Interviewer: A lone tryptophan sits in the helical binding site of our target, the transcription and mRNA export factor SUS1.

The target sequence is: MYRHQLNSGPERHRTAPSMSSLTNDNLRSNLHRELVESGKRDQLVELLRARLIESGWRDDLKAYTKERIQSRETTMSVDEVIKEVGPHARATVPDKVKTELLALVSTFIEDNM

The starting minibinder, 64 residues long, is: MSKKKKKIKKKIKKFADRFIDAYLNYKVGIEFLNLTGKESKKSEKELEKKLDKALAKAYDDLKD

The predicted pose of the binder on its target:
């Protein structure tokens, strides 16, 4: 009988360690795991991050969020600020950024077909 | 364009919009934590989990 188990050695789990707290049930599907492990989720996030900073969106968001926090007489929670500031954040995304993200998403979907 | 291709194109657009929305909510939360001095490894990780949960749902709806 073998002396070591055949469950494929714990030496390097194929699943990324950063995903150990997220099971398939928690992520609702294996397909989201594939998006993360292929690097495409990170590629999309980086596109948004870079383009939004370049456009001035992040600086605008920061100023607007500060104003909304200061205008409230009571302390805001994270969820409350997301709800109050979110519409502005969505409305100020440049159309060019949306178009670039759509193009990259379309490429991702077509590659999986 | 066939009806099947139009449906797929609409789903791709919906996914892209949901991706953007999830990221924006995440960034609003991060900016709030920064502005209020409440950054911590725990609070930022909670926002990352919300982002990933929203993205997972958007991705599942794409495959329907």
């Amino acid at each position: 009988m073998y002396r070591h188990q055949l469950n494929s050695g714990p030496e390097r789990h194929r699943t990324a360690p950063s995903m150990s707290s997220l099971t398939n049930d928690n992520l609702r599907s294996n397909l989201h795991r594939e998006l993360v492990e292929s690097g495409k989720r990170d590629q999309l996030v980086e596109l948004l991050r870079a383009r939004l900073i370049e456009s001035g969106w992040r600086d605008d968001l920061k100023a607007y969020t500060k104003e909304r926090i200061q205008s409230r007489e009571t302390t805001m929670s994270v969820d409350e600020v997301i709800k109050e500031v979110g519409p502005h954040a969505r409305a100020t995304v440049p159309d060019k950024v949306k178009t670039e993200l759509l193009a990259l998403v379309s490429t991702f979907i077509e590659d999986n077909m | 364009m066939s009806k099947k291709k139009k449906k797929i194109k609409k789903k791709i657009k919906k996914f892209a919009d949901r991706f953007i929305d999830a990221y924006l909510n995440y960034k609003v939360g991060i900016e709030f934590l920064n502005l209020t001095g409440k950054e911590s490894k725990k609070s930022e990780k909670e926002l990352e989990k919300k982002l990933d949960k929203a993205l997972a749902k958007a991705y599942d709806d794409l495959k329907d």

How do they meet?

Designer: That tryptophan, target Trp57, touches Leu24 and Lys27 on the binder's first helix, which covers a long, mostly hydrophobic surface. The second helix contributes more sparsely. All structures and binding effects here are computed estimates, still to be confirmed by experiment. Each step is compared with the working design, the best so far.

Interviewer: What does Tyr23Leu/Lys50Asn/Leu51Gln/Asp60Gln do to the binder?

Designer: It is expected to reduce affinity sharply. On the first helix, binder Tyr23 lies against target Val45, Leu48, Arg49 and Leu52, while the shorter leucine reaches only Val45 and Leu48. Lys50Asn also removes a salt bridge to target Asp79. Either loss could matter, and the starting design stays.

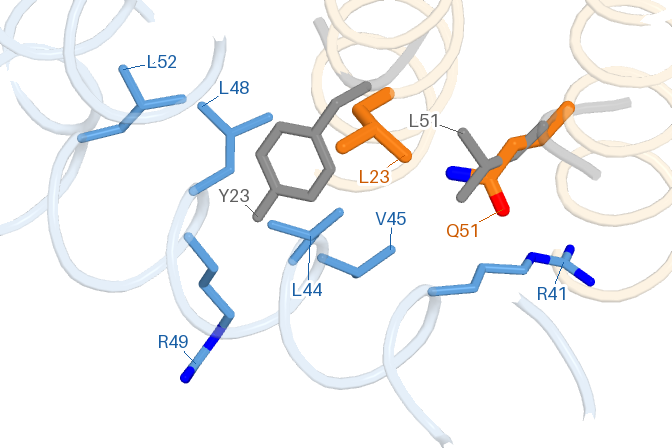
Tyr23Leu and Leu51Gln near target Arg41, Val45, Arg49 and Leu52, with old side chains gray, new ones orange and target residues blue. Dashes in these pictures mark polar contacts in a single prediction; the text counts only contacts that most of the models share.

Interviewer: And Asp21His/Leu35Pro/Lys38Glu/Leu47Ile?

Designer: That ranks far lower, with no reliable binding arrangement. Binder Leu35 had rested on target Thr65, Lys66 and Ile69. Proline lacks the backbone hydrogen that helices use for bonding, so it may distort the first helix, though its effect isn't isolated.

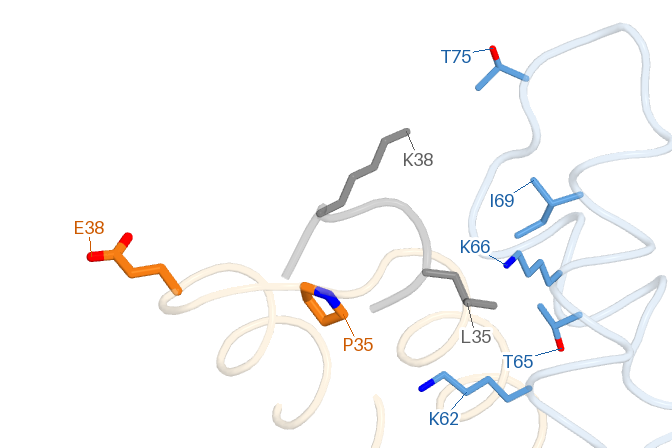
Leu35Pro and Lys38Glu, overlaid on the earlier pose, near target Thr65, Lys66, Ile69 and Thr75.

Interviewer: How about Phe32Tyr/Leu35Arg/Leu47Gln/Asp60Asn?

Designer: Predicted affinity is about unchanged, so nothing is kept. Binder Tyr32 preserves most of the ring's packing and adds a hydrogen bond to the backbone of target Met76. However, binder Arg35 retains only target Lys66, and binder Glu31 loses its salt bridge to target Arg58. Gains and losses may cancel.

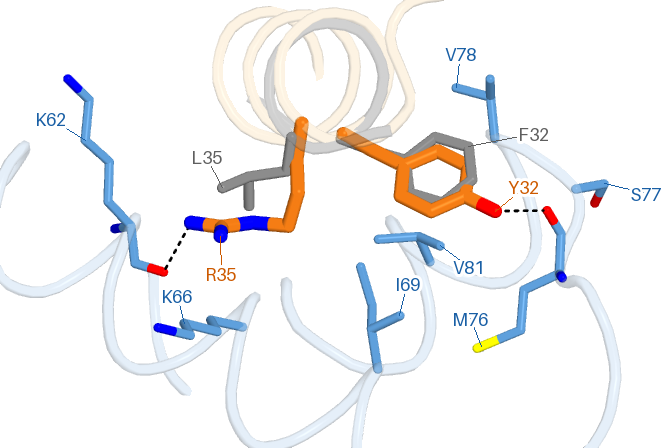
Phe32Tyr and Leu35Arg beside target Lys66, Ile69, Met76 and Val78.

Interviewer: What happens with Ala16Asp/Glu31Arg/Phe32Val/Leu55Phe?

Designer: It ranks much lower and cannot be placed with confidence. The old contacts suggest why: Ala16Asp puts a charge against target Leu102 and Val105, Glu31Arg could repel target Arg58, and Phe32Val removes the ring lying on target Ile69, Met76 and Val81.

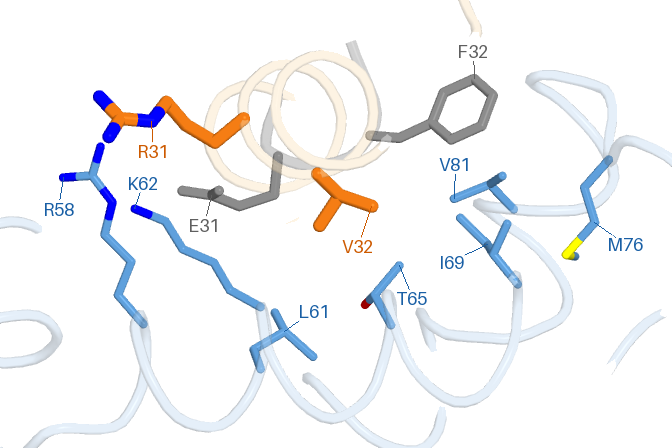
Phe32Val and Glu31Arg with target Arg58, Ile69, Met76 and Val81.

Interviewer: And Phe19Tyr/Tyr23Ser/Leu35Lys/Leu55Ile?

Designer: This step is expected to reduce affinity greatly, and its bound position is uncertain. Binder Phe19 and Tyr23 had shared the surface around target Val45 and Leu48. Serine is probably too small and polar to cover Tyr23's part, although the other replacements may contribute.

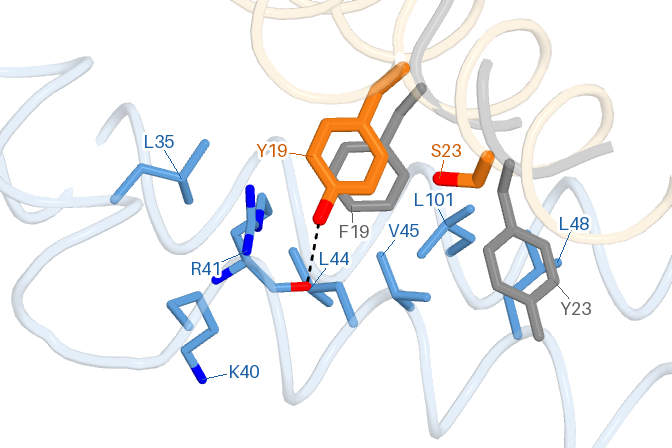
Phe19Tyr and Tyr23Ser near target Leu44, Val45, Leu48 and Leu101.

Interviewer: Where does Phe19Tyr/Leu24Val/Gly29Ser/Ala56Asp rank?

Designer: Lower. Binder Tyr19 gains a hydrogen bond to the backbone of target Arg41, and binder Asp56 forms a salt bridge with that arginine. But Leu24Val gives up target Val93, and binder Lys50 loses its pairing with target Asp79. The new polar contacts apparently don't repay the losses.

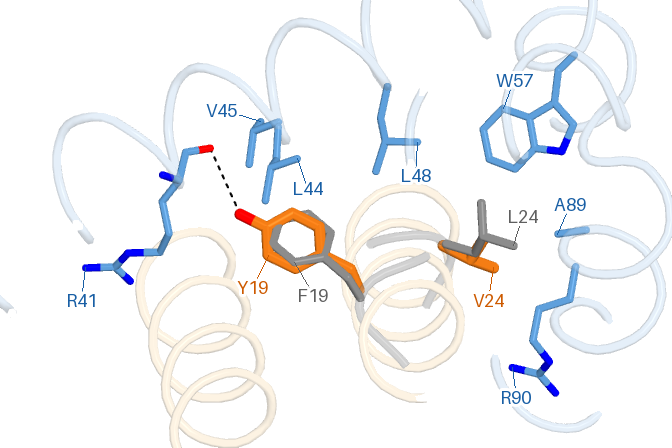
Phe19Tyr and Leu24Val among target Arg41, Leu44, Trp57 and Arg90.

Interviewer: What about Tyr23Leu/Lys50Tyr/Leu51Arg/Ala56Glu?

Designer: A large reduction in affinity is expected. Tyr23Leu again gives up target Arg49 and Leu52, and Lys50Tyr breaks the salt bridge to target Asp79. Binder Arg51 also brings a positive charge close to target Arg41, probably adding repulsion. The start remains the working design.

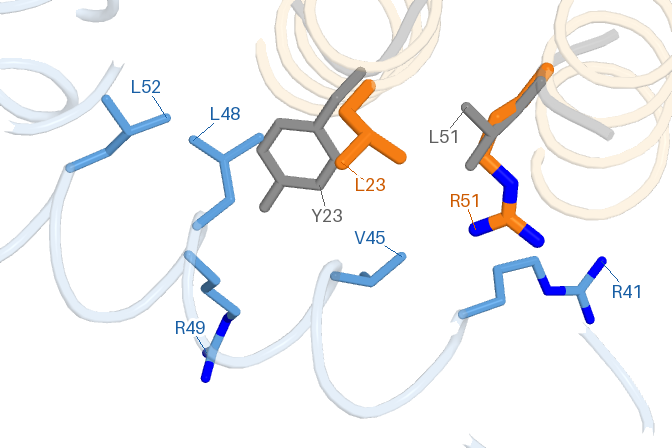
Tyr23Leu and Leu51Arg beside target Arg41, Val45, Arg49 and Leu52.

Interviewer: And Phe15Met/Ala16Ser/Tyr59Phe?

Designer: It is expected to enhance affinity and becomes the working design. Binder Ser16 is small enough to keep alanine's contacts with target Leu102 and Val105, and it hydrogen-bonds to the Leu102 backbone. Phe15Met shifts contact from target Val105 to Ile109. On the second helix, Tyr59Phe sheds a hydroxyl, keeps target Leu31 and Leu35, and adds His32. No single replacement can take the credit.

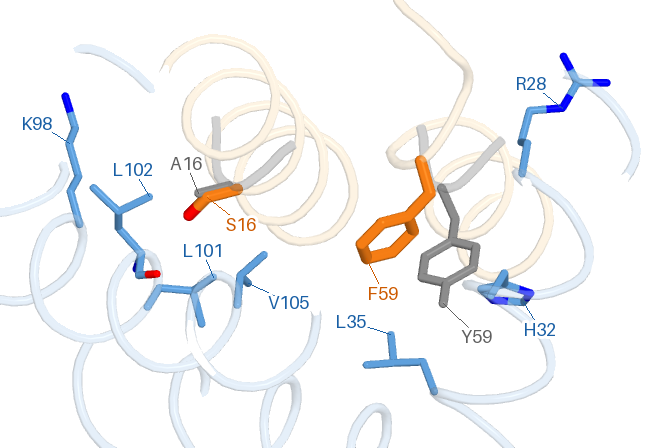
Tyr59Phe and Ala16Ser with target His32, Leu35, Leu102 and Val105.

Interviewer: What happens with Phe19Tyr/Asn25Asp/Asp52Leu/Lys63Phe?

Designer: This ranks higher, and all four replacements carry forward. Binder Asp25 adds a salt bridge to target Arg90, while binder Phe63 lies against target Leu27 and Arg28, where lysine had no lasting contact. These gains plausibly outweigh the losses: Asp52Leu removes a salt bridge to target Arg41, and Phe19Tyr keeps target Arg41 and Leu44 but leaves Val45, Leu48 and Leu101.

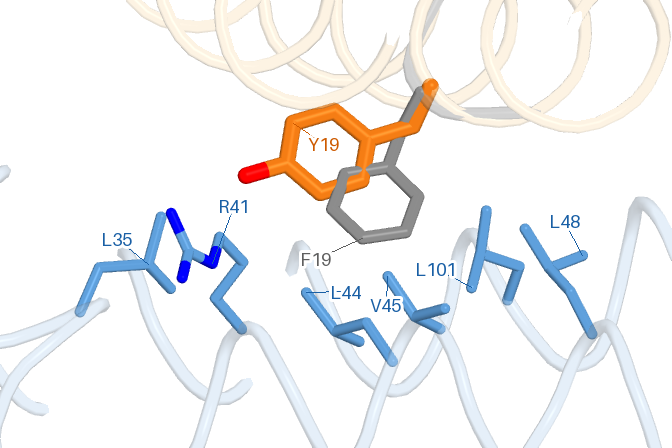
Phe19Tyr among target Arg41, Leu44, Val45, Leu48 and Leu101.

Interviewer: How does Val28Thr/Gly29Ser/Phe32Tyr compare?

Designer: It ranks about level and isn't adopted. Binder Thr28, shaped like valine but more polar, keeps target Val81, Ile82 and Val85 while losing Leu61. Binder Tyr32 bonds to the backbone of target Met76 but leaves Ile69, apparently an even trade overall.

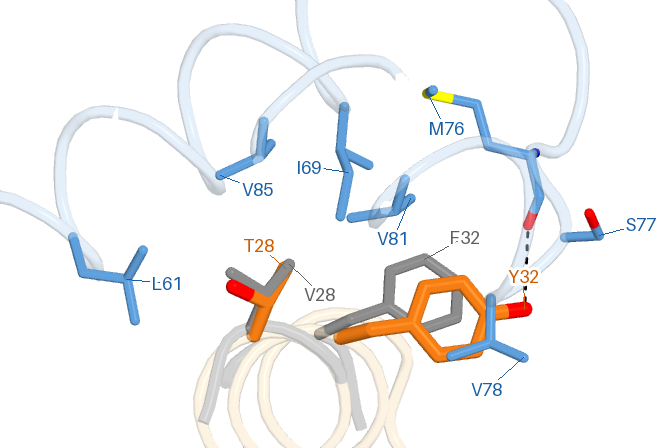
Phe32Tyr and Val28Thr near target Leu61, Ile69, Met76 and Val85.

Interviewer: And Lys27Ala/Val28Thr/Phe32Tyr?

Designer: Expected affinity hardly moves, so the working design stands. Binder Thr28 and Tyr32 behave as before. Alanine at binder position 27 still touches target Trp57, suggesting that lysine's length and charge add little there.

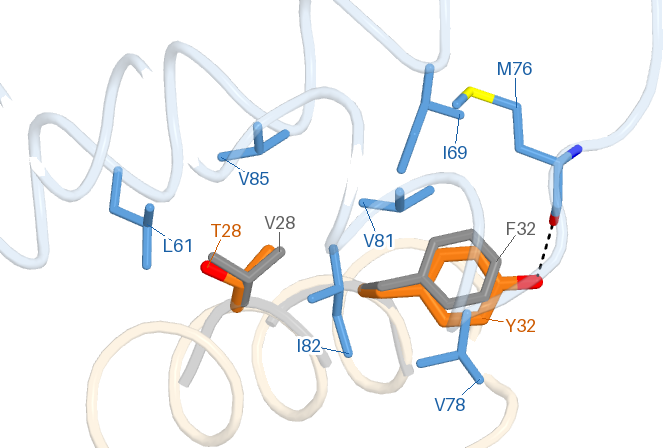
Phe32Tyr and Val28Thr beside target Met76, Val81, Ile82 and Val85.

Interviewer: What of Lys13Arg/Tyr19Trp/Lys38Arg/Leu47Tyr?

Designer: That step is expected to reduce affinity. Binder Trp19 reaches target Leu35, and binder Tyr47 settles on target Val78. Yet binder Ser16 loses its hydrogen bond, and binder Ile12 parts from target Val105. The bulkier tryptophan may nudge the first helix out of place.

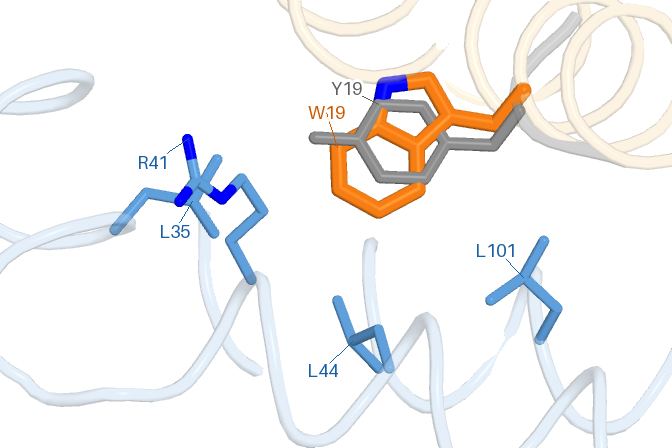
Tyr19Trp with target Leu35, Arg41, Leu44 and Leu101.

Interviewer: How about Ile12Leu/Tyr19His/Asp21Glu/Val28Ala?

Designer: It ranks far lower, with no dependable structure to explain why. Binder Ile12 had touched target Val105, Ser106 and Ile109, and binder Val28 had sat among target Leu61, Val81, Ile82 and Val85. Reshaping one and shrinking the other might loosen both patches.

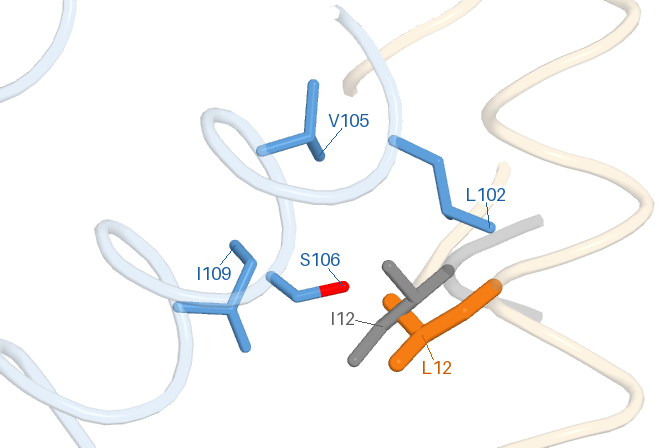
Ile12Leu, overlaid on the earlier pose, near target Val105, Ser106 and Ile109.

Interviewer: And Tyr19Gln/Phe59Ser/Phe63Glu?

Designer: Affinity is expected to fall steeply, and the predicted placement is unreliable. Binder Phe59 and Phe63 had covered the target helix from Leu27 to Leu35, while binder Tyr19 met target Arg41 and Leu44. Exchanging those rings for polar side chains probably sacrifices much hydrophobic burial.

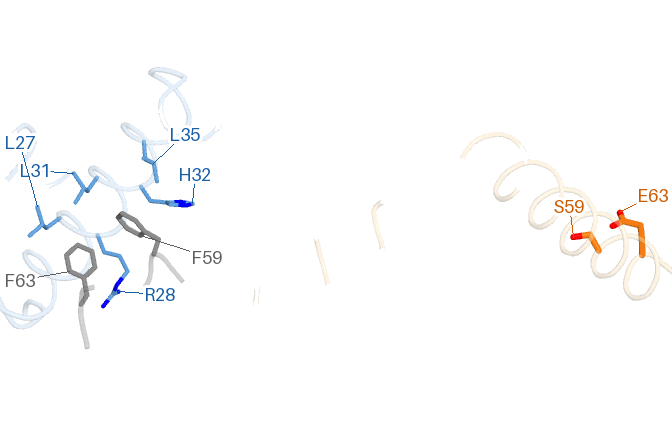
Phe63Glu and Phe59Ser, overlaid on the earlier pose, beside target Leu27, Arg28, Leu31 and Leu35.

Interviewer: Where does Tyr23Leu/Ala56Leu/Phe59Leu/Asp60Ile rank?

Designer: Much lower, with no trustworthy picture of the complex. The binder loses the rings facing target Arg49 and Leu52 in one patch, and Leu31 and His32 in another. Every new side chain is hydrophobic, which suggests that shape matters as well as oiliness.

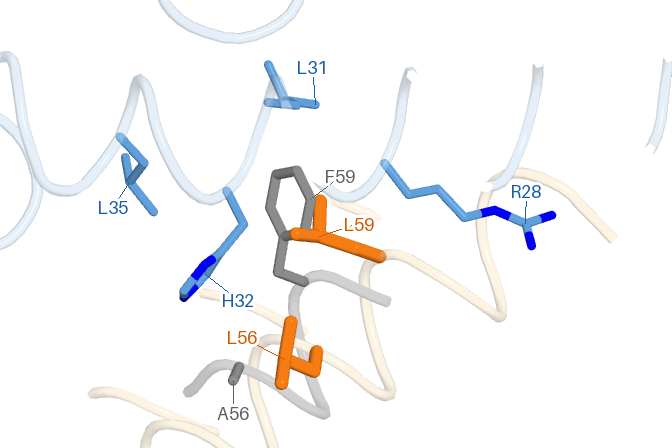
Phe59Leu and Ala56Leu with target Arg28, Leu31, His32 and Leu35.

Interviewer: What does Leu35Phe/Phe59Trp/Leu62Tyr do?

Designer: It is expected to reduce affinity greatly. Binder Trp59 hydrogen-bonds to the backbone of target Arg28 and reaches Phe108 and Ile109, but leaves target Leu35. Binder Phe35 trades target Lys62 and Thr65 for Gln70, and binder Tyr62 stays on target Ile109. Crowding is possible, but the contacts don't explain so large a drop.

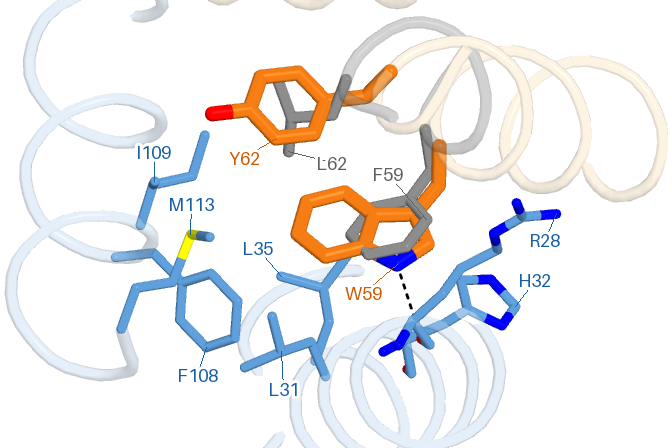
Phe59Trp and Leu62Tyr near target Arg28, Leu35, Phe108 and Ile109.

Interviewer: Which design ranks highest overall?

Designer: The working design carrying Phe15Met/Ala16Ser/Phe19Tyr/Asn25Asp/Asp52Leu/Tyr59Phe/Lys63Phe. It ranks higher than the start, and its interface is predicted with confidence.

Its sequence is: MSKKKKKIKKKIKKMSDRYIDAYLDYKVGIEFLNLTGKESKKSEKELEKKLLKALAKAFDDLFD

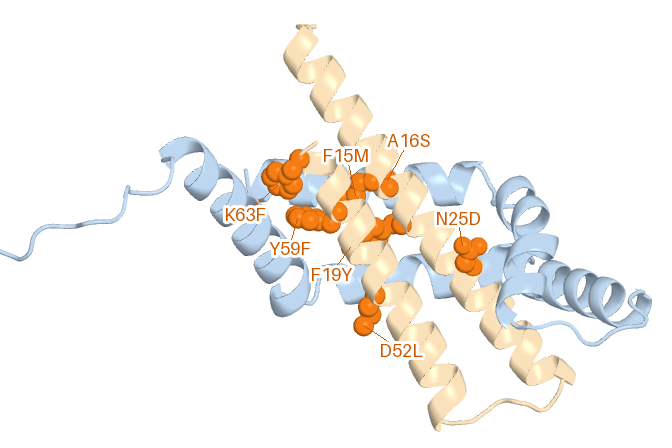
The whole final complex, with the target pale blue, the binder pale orange and side chains that differ from the start as orange spheres.

Interviewer: So what does this target want from a binder?

Designer: The predictions favor a hydrophobic stripe along the binder's first helix: Ile12, Met15, Ile20, Leu24, Val28 and Leu35, with rings at 19, 23 and 32. Phenylalanine or tyrosine appears acceptable at 19 and 32, while every step replacing Tyr23 ranks far lower. On the second helix, they favor phenylalanines at 59 and 63, covering the target from Leu27 to Leu35.

Polar side chains seem most useful where they find a partner without disturbing that packing: a small binder Ser16 at the backbone of target Leu102, binder Asp25 opposite target Arg90, and binder Lys50 opposite target Asp79.

The predictions argue against proline in the first helix, charge on hydrophobic patches, positive residues facing target Arg41 or Arg58, shrinking the rings at binder positions 19, 23, 32 and 59, and tryptophan at 19 or 59. Because the replacements come in groups, each of these preferences remains an inference.